Designing an antibody against a Gfo/Idh/MocA-like oxidoreductase domain

The target is a Gfo/Idh/MocA-like oxidoreductase N-terminal domain-containing protein from Pseudomonadota.

Target sequence: MKKINVAIVGSGYSTRIFHVPFFKNDHRFNVIKFFERSTTRALAWFPNIDIVSNFEKLLTDEVDLIVISQ

Starting antibody Fv, numbered sequentially along each chain: VH: EVQLVQSGAEVKKPGASVKVSCKASGYDFTIRQTHWVRQAPGQGLEWIGGILPVLGIIKYRQKFQGRVTMTADTSTSTVYMELSSLRSEDTAVYYCARLRESVVFGDGDATFDVWGQGTLVTVSS VL: DVQVTQSPSSLSASVGDRVTITCRSSQSILNIFGKLQLSWYLHKPGKAPQLLIYEASNRASGVPDRFSGSGSGTDFTLTISSLQPEDFATYYCMQGYSGSWTFGQGTKVEIK

All structures and outcomes here are computed predictions, not measurements.

Mutant 1: What do heavy-chain I31N in CDR-H1 and V103L in CDR-H3 do?

Result: The mutant is predicted to bind far worse than the start. Heavy-chain I31 rests against target I4 and D64, while V103 only grazes target I66. Polar asparagine may suit target I4 poorly, but the mutant cannot be placed reliably, so the cause is uncertain.

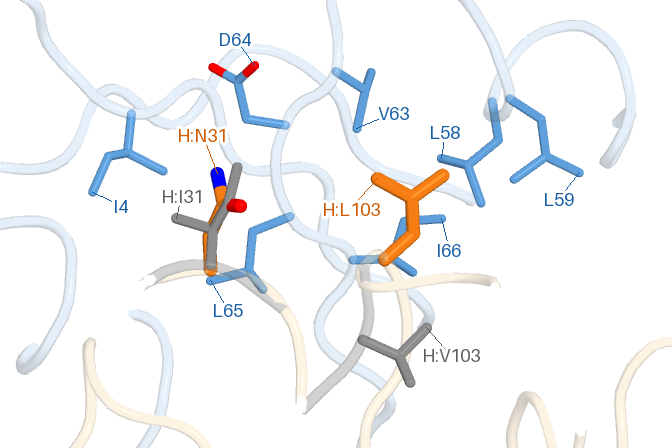
Heavy-chain I31N and V103L overlaid on the earlier pose near target I4, D64 and I66, with old side chains gray, new ones orange and target residues blue. These views use one predicted model apiece and draw its polar contacts as dashes; some don't hold up in repeat predictions, and the text doesn't count them.

Mutant 2: What about heavy-chain V103M and V104A, neighbors in CDR-H3?

Result: The pair is predicted to improve binding and enters the working design. The longer methionine packs against target I66. Alanine keeps the backbone hydrogen bond to that residue and touches target V67 in place of L65. Either change could account for the gain, which comes despite light-chain I32 losing target I68.

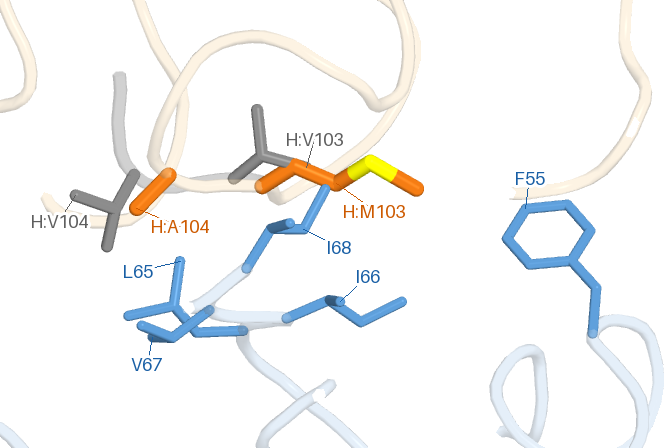
Heavy-chain V103M and V104A beside target L65, I66 and V67.

Mutant 3: How do heavy-chain I31V and G108V fare with light-chain I32P?

Result: They are expected to hurt. Heavy-chain V108 gains packing on target I68, while V31 keeps target I4 but loses D64. In CDR-L1, position 32 gives up its backbone hydrogen bond to target R37, and light-chain F33 shifts from target I68 to F35. Proline restricts the backbone and lacks an amide hydrogen, making it a plausible cause.

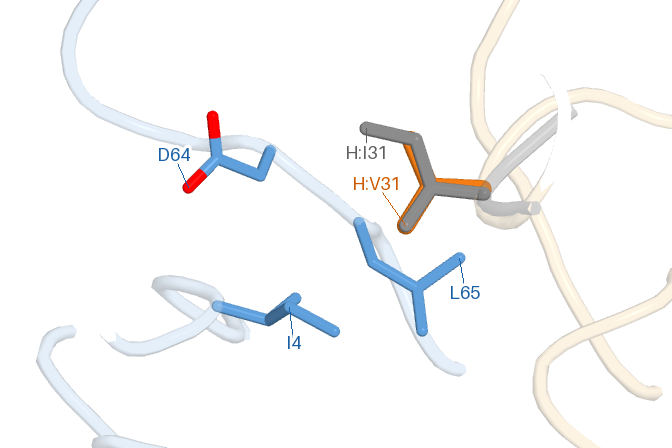
Heavy-chain I31V with target I4, D64 and L65.

Mutant 4: What happens with heavy-chain V54E in CDR-H2 and A104W?

Result: Predicted binding is far worse, and no dependable pose emerges. In the working design, heavy-chain V54 lies against target F29 and makes a backbone hydrogen bond to target R28. Glutamate would bring a charge to that nonpolar contact, while tryptophan might crowd the backbone pairing with target I66.

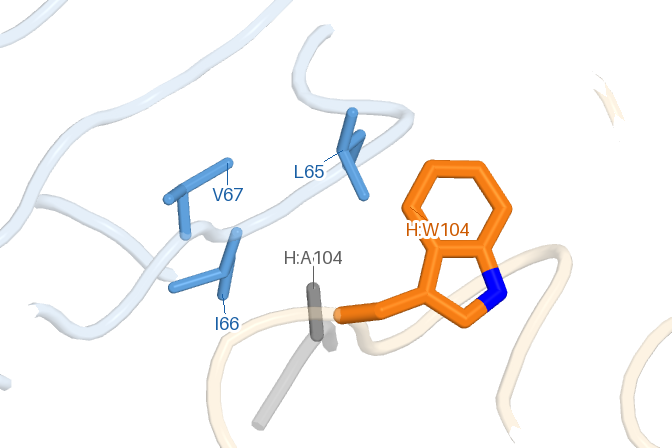
Heavy-chain A104W with target L65, I66 and V67.

Mutant 5: What follows from heavy-chain F105D and D107V plus light-chain F33I?

Result: This is a much poorer predicted binder, although both new CDR-H3 residues make closer contact with target I68. Light-chain F33 spans target V9, F55, L58 and I68, whereas isoleucine reaches only F55. Losing the broad aromatic ring may outweigh the gains, though aspartate beside a hydrophobic side chain could also be costly.

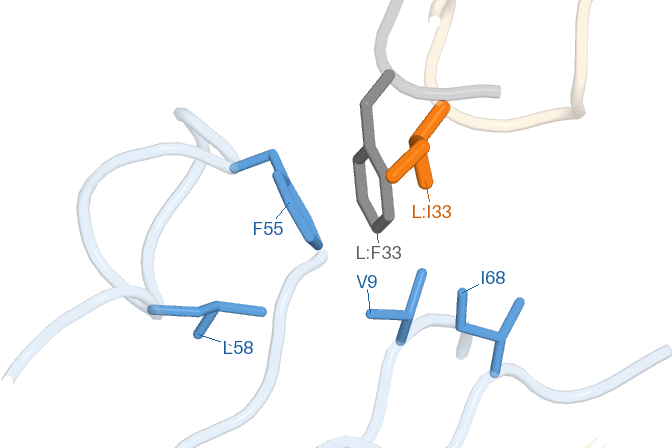
Light-chain F33I among target V9, F55, L58 and I68.

Mutant 6: How does the design respond to heavy-chain V54L and A104I with light-chain K35V?

Result: The set is predicted to be severely damaging and leaves the binding position unresolved. Valine cannot form the salt bridge that light-chain K35 makes with target E56. The heavy-chain substitutions add bulk near target F29 and V67, so lost charge pairing and crowding are both possible explanations.

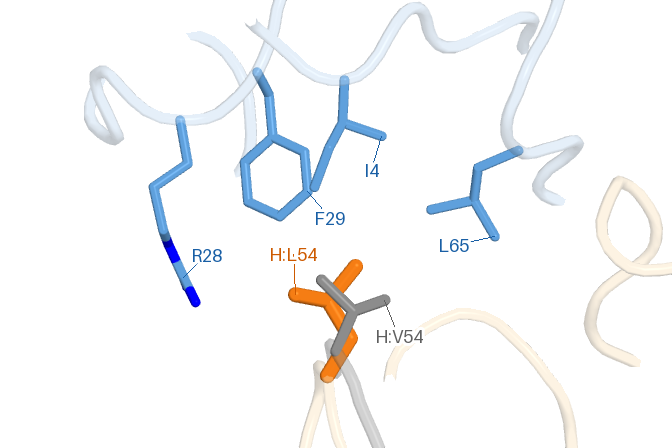
Heavy-chain V54L near target I4, R28 and F29.

Mutant 7: What is the effect of heavy-chain E101Y and G108I in CDR-H3?

Result: The mutant is predicted to bind better and becomes the working design. Both old residues hardly reach the target. Tyrosine now lies against target F55 and L59, and isoleucine meets target I68, while light-chain F33 trades that residue for target F35. Covering more hydrophobic surface probably helps, though the two contributions cannot be separated.

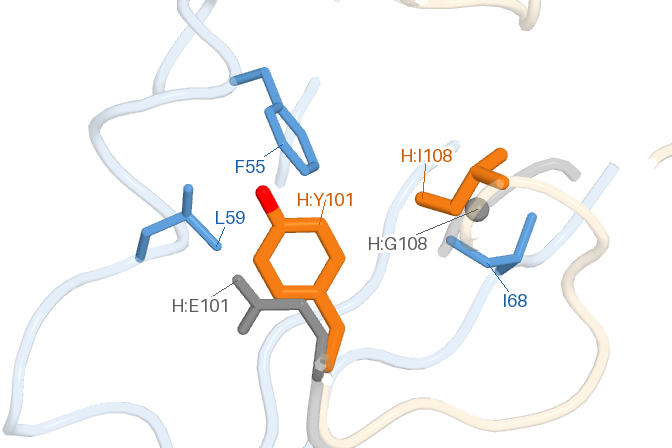
Heavy-chain E101Y and G108I with target F55, L59 and I68.

Mutant 8: What if heavy-chain I31D is paired with light-chain F33R?

Result: The pair is expected to hurt badly, and the model finds no trustworthy arrangement. Heavy-chain I31 normally contacts target I4 and D64, and light-chain F33 covers target V9, F35 and F55. Burying charges at these largely nonpolar sites is likely costly, and the aspartate might also repel target D64.

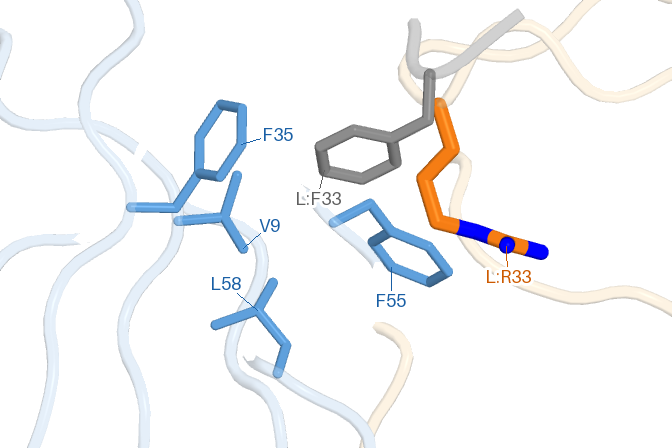
Light-chain F33R overlaid on the earlier pose, with target V9, F35, F55 and L58.

Mutant 9: What do heavy-chain L55I in CDR-H2 and M103G change?

Result: They are predicted to impair binding. Leucine touches target F22, F23 and F29, but isoleucine, which branches nearer the backbone, misses F23. Glycine gives up most of the contact with target I66. Heavy-chain Y101 also loses target F55, and heavy-chain S102 loses its hydrogen bond to the backbone of target D64. New packing elsewhere apparently does not compensate.

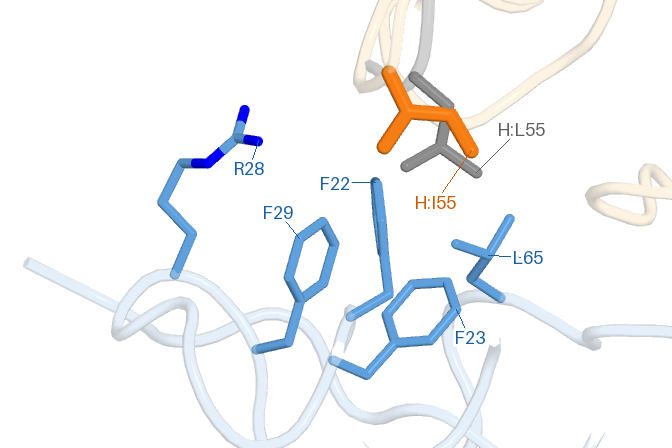
Heavy-chain L55I facing target F22, F23 and F29.

Mutant 10: How about heavy-chain I31V and M103V with light-chain L30I?

Result: The combination is predicted to be advantageous, and all three join the working design. Valine, restored at heavy-chain 103, now contacts both target I66 and I68, where methionine reached only I66. Its preference for extended strands may suit this stretch. Heavy-chain V31 keeps target I4 and drops D64, and light-chain 30 has no consistent target contact before or after. No single substitution can take the credit.

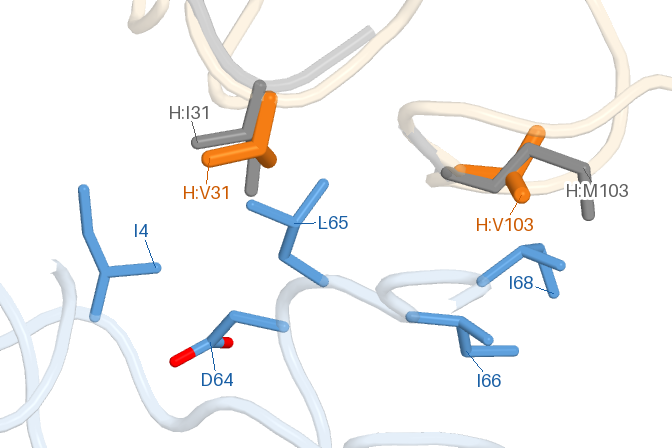
Heavy-chain I31V and M103V with target I4, D64, I66 and I68.

Mutant 11: What comes of heavy-chain V54I and light-chain F33S?

Result: The mutant is predicted to bind worse. Isoleucine preserves the contacts with target R28 and F29 and adds target I4. Serine, however, retains only F55 from the target patch of V9, F35, F55 and L58, and heavy-chain Y101 loses its own contact with target F55. Uncovering that patch is the likelier cause.

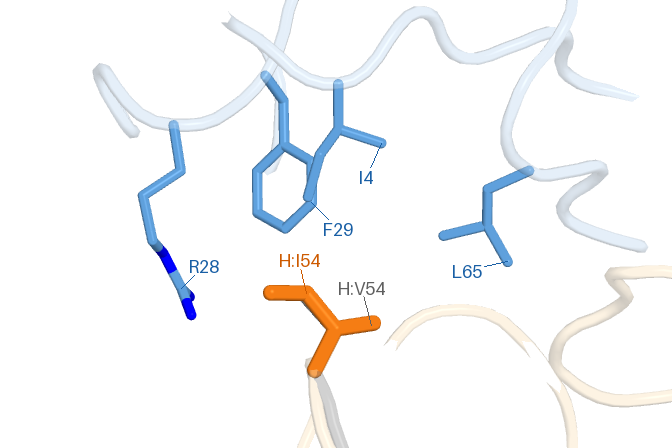
Heavy-chain V54I beside target I4, R28 and F29.

Mutant 12: Where do heavy-chain S102T and light-chain I32Y lead?

Result: They give a poorer predicted binder. Tyrosine keeps the backbone hydrogen bond to target R37 and adds packing against target V9, F35, R37 and Q70. Threonine keeps the hydrogen bonds to target D64 and I66 but loses contact with target L65. With so much retained or gained, the contacts do not readily explain the decline.

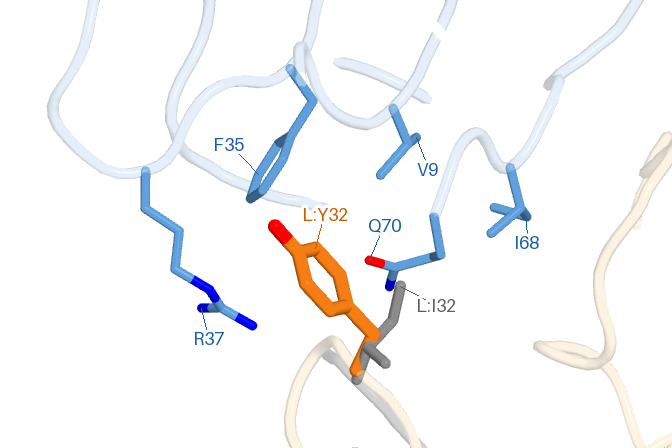
Light-chain I32Y with target V9, F35, R37 and Q70.

Mutant 13: What happens when heavy-chain S102W accompanies light-chain F33Y?

Result: Predicted binding falls sharply. Tryptophan adds packing, but its hydrogen bond goes to the backbone of target V63 instead of D64. Light-chain Y33 holds only target F55, perhaps because its hydroxyl fits the nonpolar patch poorly. Heavy-chain A104 and light-chain I32 also lose backbone hydrogen bonds to target I68 and R37, respectively, suggesting a wider disturbance.

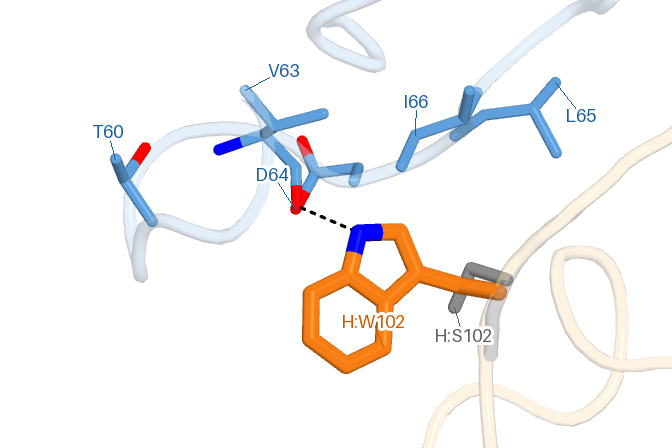
Heavy-chain S102W alongside target V63, D64, L65 and I66.

Mutant 14: How do heavy-chain G106I and I108M affect the design?

Result: They are predicted to be strongly damaging, for reasons the contacts do not reveal. Methionine touches target F55 and I68 just as isoleucine does, and position 106 goes from brushing target I68 to having no stable contact. Glycine may allow a turn in CDR-H3 that isoleucine cannot easily adopt.

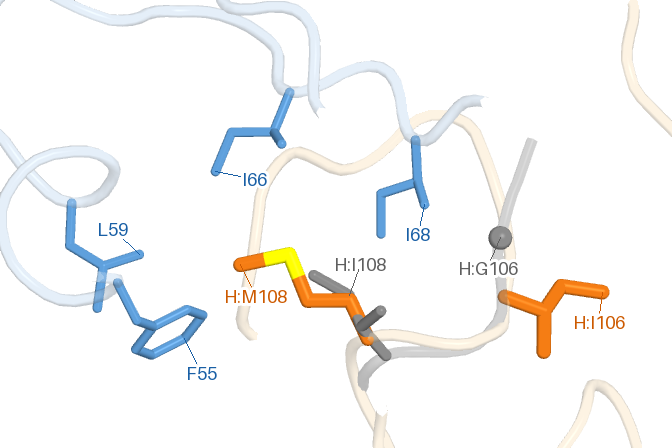
Heavy-chain G106I and I108M with target F55, L59, I66 and I68.

Mutant 15: What does heavy-chain V54F do together with light-chain F33S?

Result: The mutant is predicted to bind far worse. Serine again keeps only target F55. Phenylalanine packs against target I4, R28 and F29, but the backbone hydrogen bond to R28 disappears, and heavy-chain L55 loses target F23. Mutant 11 differs only in having isoleucine here and suffers less, which suggests that the ring is too bulky for this site.

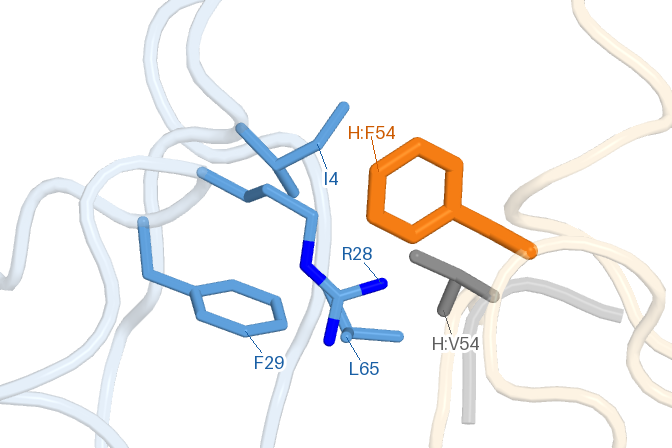
Heavy-chain V54F near target I4, R28 and F29.

Mutant 16: What about heavy-chain V54T and A104V?

Result: They are expected to hurt. Threonine resembles valine in shape and keeps the backbone hydrogen bond to target R28, but it replaces a methyl with a hydroxyl and loses target F29. Heavy-chain V104 retains the backbone bonds to target I66 and I68 and adds packing on target L65 and V67. The lost nonpolar contact may be responsible, although a cost from enlarging position 104 cannot be excluded.

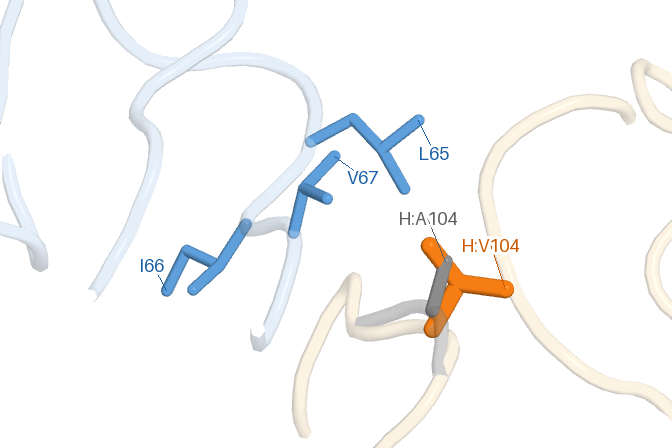
Heavy-chain A104V with target L65, I66 and V67.

The best design overall is mutant 10, a far better predicted binder than the start, with a confidently modelled interface. It carries heavy-chain I31V, E101Y, V104A and G108I and light-chain L30I, with heavy-chain 103 back at its original valine.

Final sequence: VH: EVQLVQSGAEVKKPGASVKVSCKASGYDFTVRQTHWVRQAPGQGLEWIGGILPVLGIIKYRQKFQGRVTMTADTSTSTVYMELSSLRSEDTAVYYCARLRYSVAFGDIDATFDVWGQGTLVTVSS VL: DVQVTQSPSSLSASVGDRVTITCRSSQSIINIFGKLQLSWYLHKPGKAPQLLIYEASNRASGVPDRFSGSGSGTDFTLTISSLQPEDFATYYCMQGYSGSWTFGQGTKVEIK

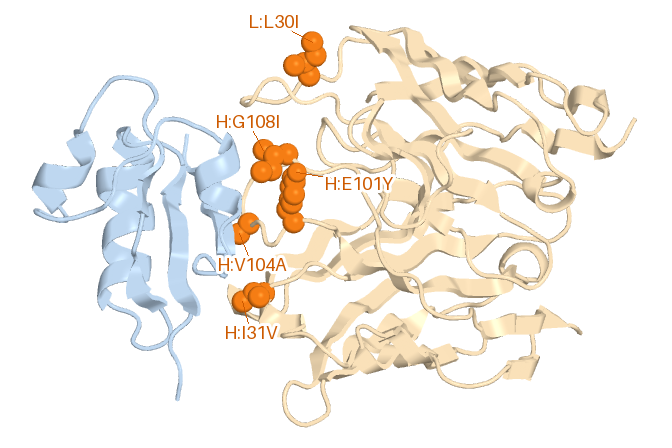
The final complex, with the target pale blue, the binder pale orange and side chains that differ from the start as orange spheres.

For this target, the predictions favor a binder that pairs backbone to backbone with the strand at target I66 and I68 and covers the hydrophobic surface around it. Heavy-chain S102 and A104 provide the pairing, and small side chains appear to suit both positions. Between them, heavy-chain 103 does best with a nonpolar residue such as valine against target I66 and I68. An aromatic residue at heavy-chain 101 and a branched hydrophobic one at 108 together extend coverage over target F55, L59 and I68, while heavy-chain F105 meets target H19 and V67.

Around that core, the predictions favor compact nonpolar residues at heavy-chain 31 and 54, facing target I4 and F29, and leucine at heavy-chain 55 against target F22, F23 and F29. On the light chain, they favor phenylalanine at 33 for target V9, F35, F55 and L58, a backbone at 32 that can bond to target R37, and lysine at 35 opposite target E56.

Because the substitutions come in groups, the cautions are inferences. The predictions argue against charged or polar residues at the nonpolar contacts, extra bulk at heavy-chain 54, 102 or 104, and replacing heavy-chain G106 or light-chain F33. Added contacts alone do not ensure a better predicted binder, especially when existing hydrogen bonds or aromatic packing are lost along the way.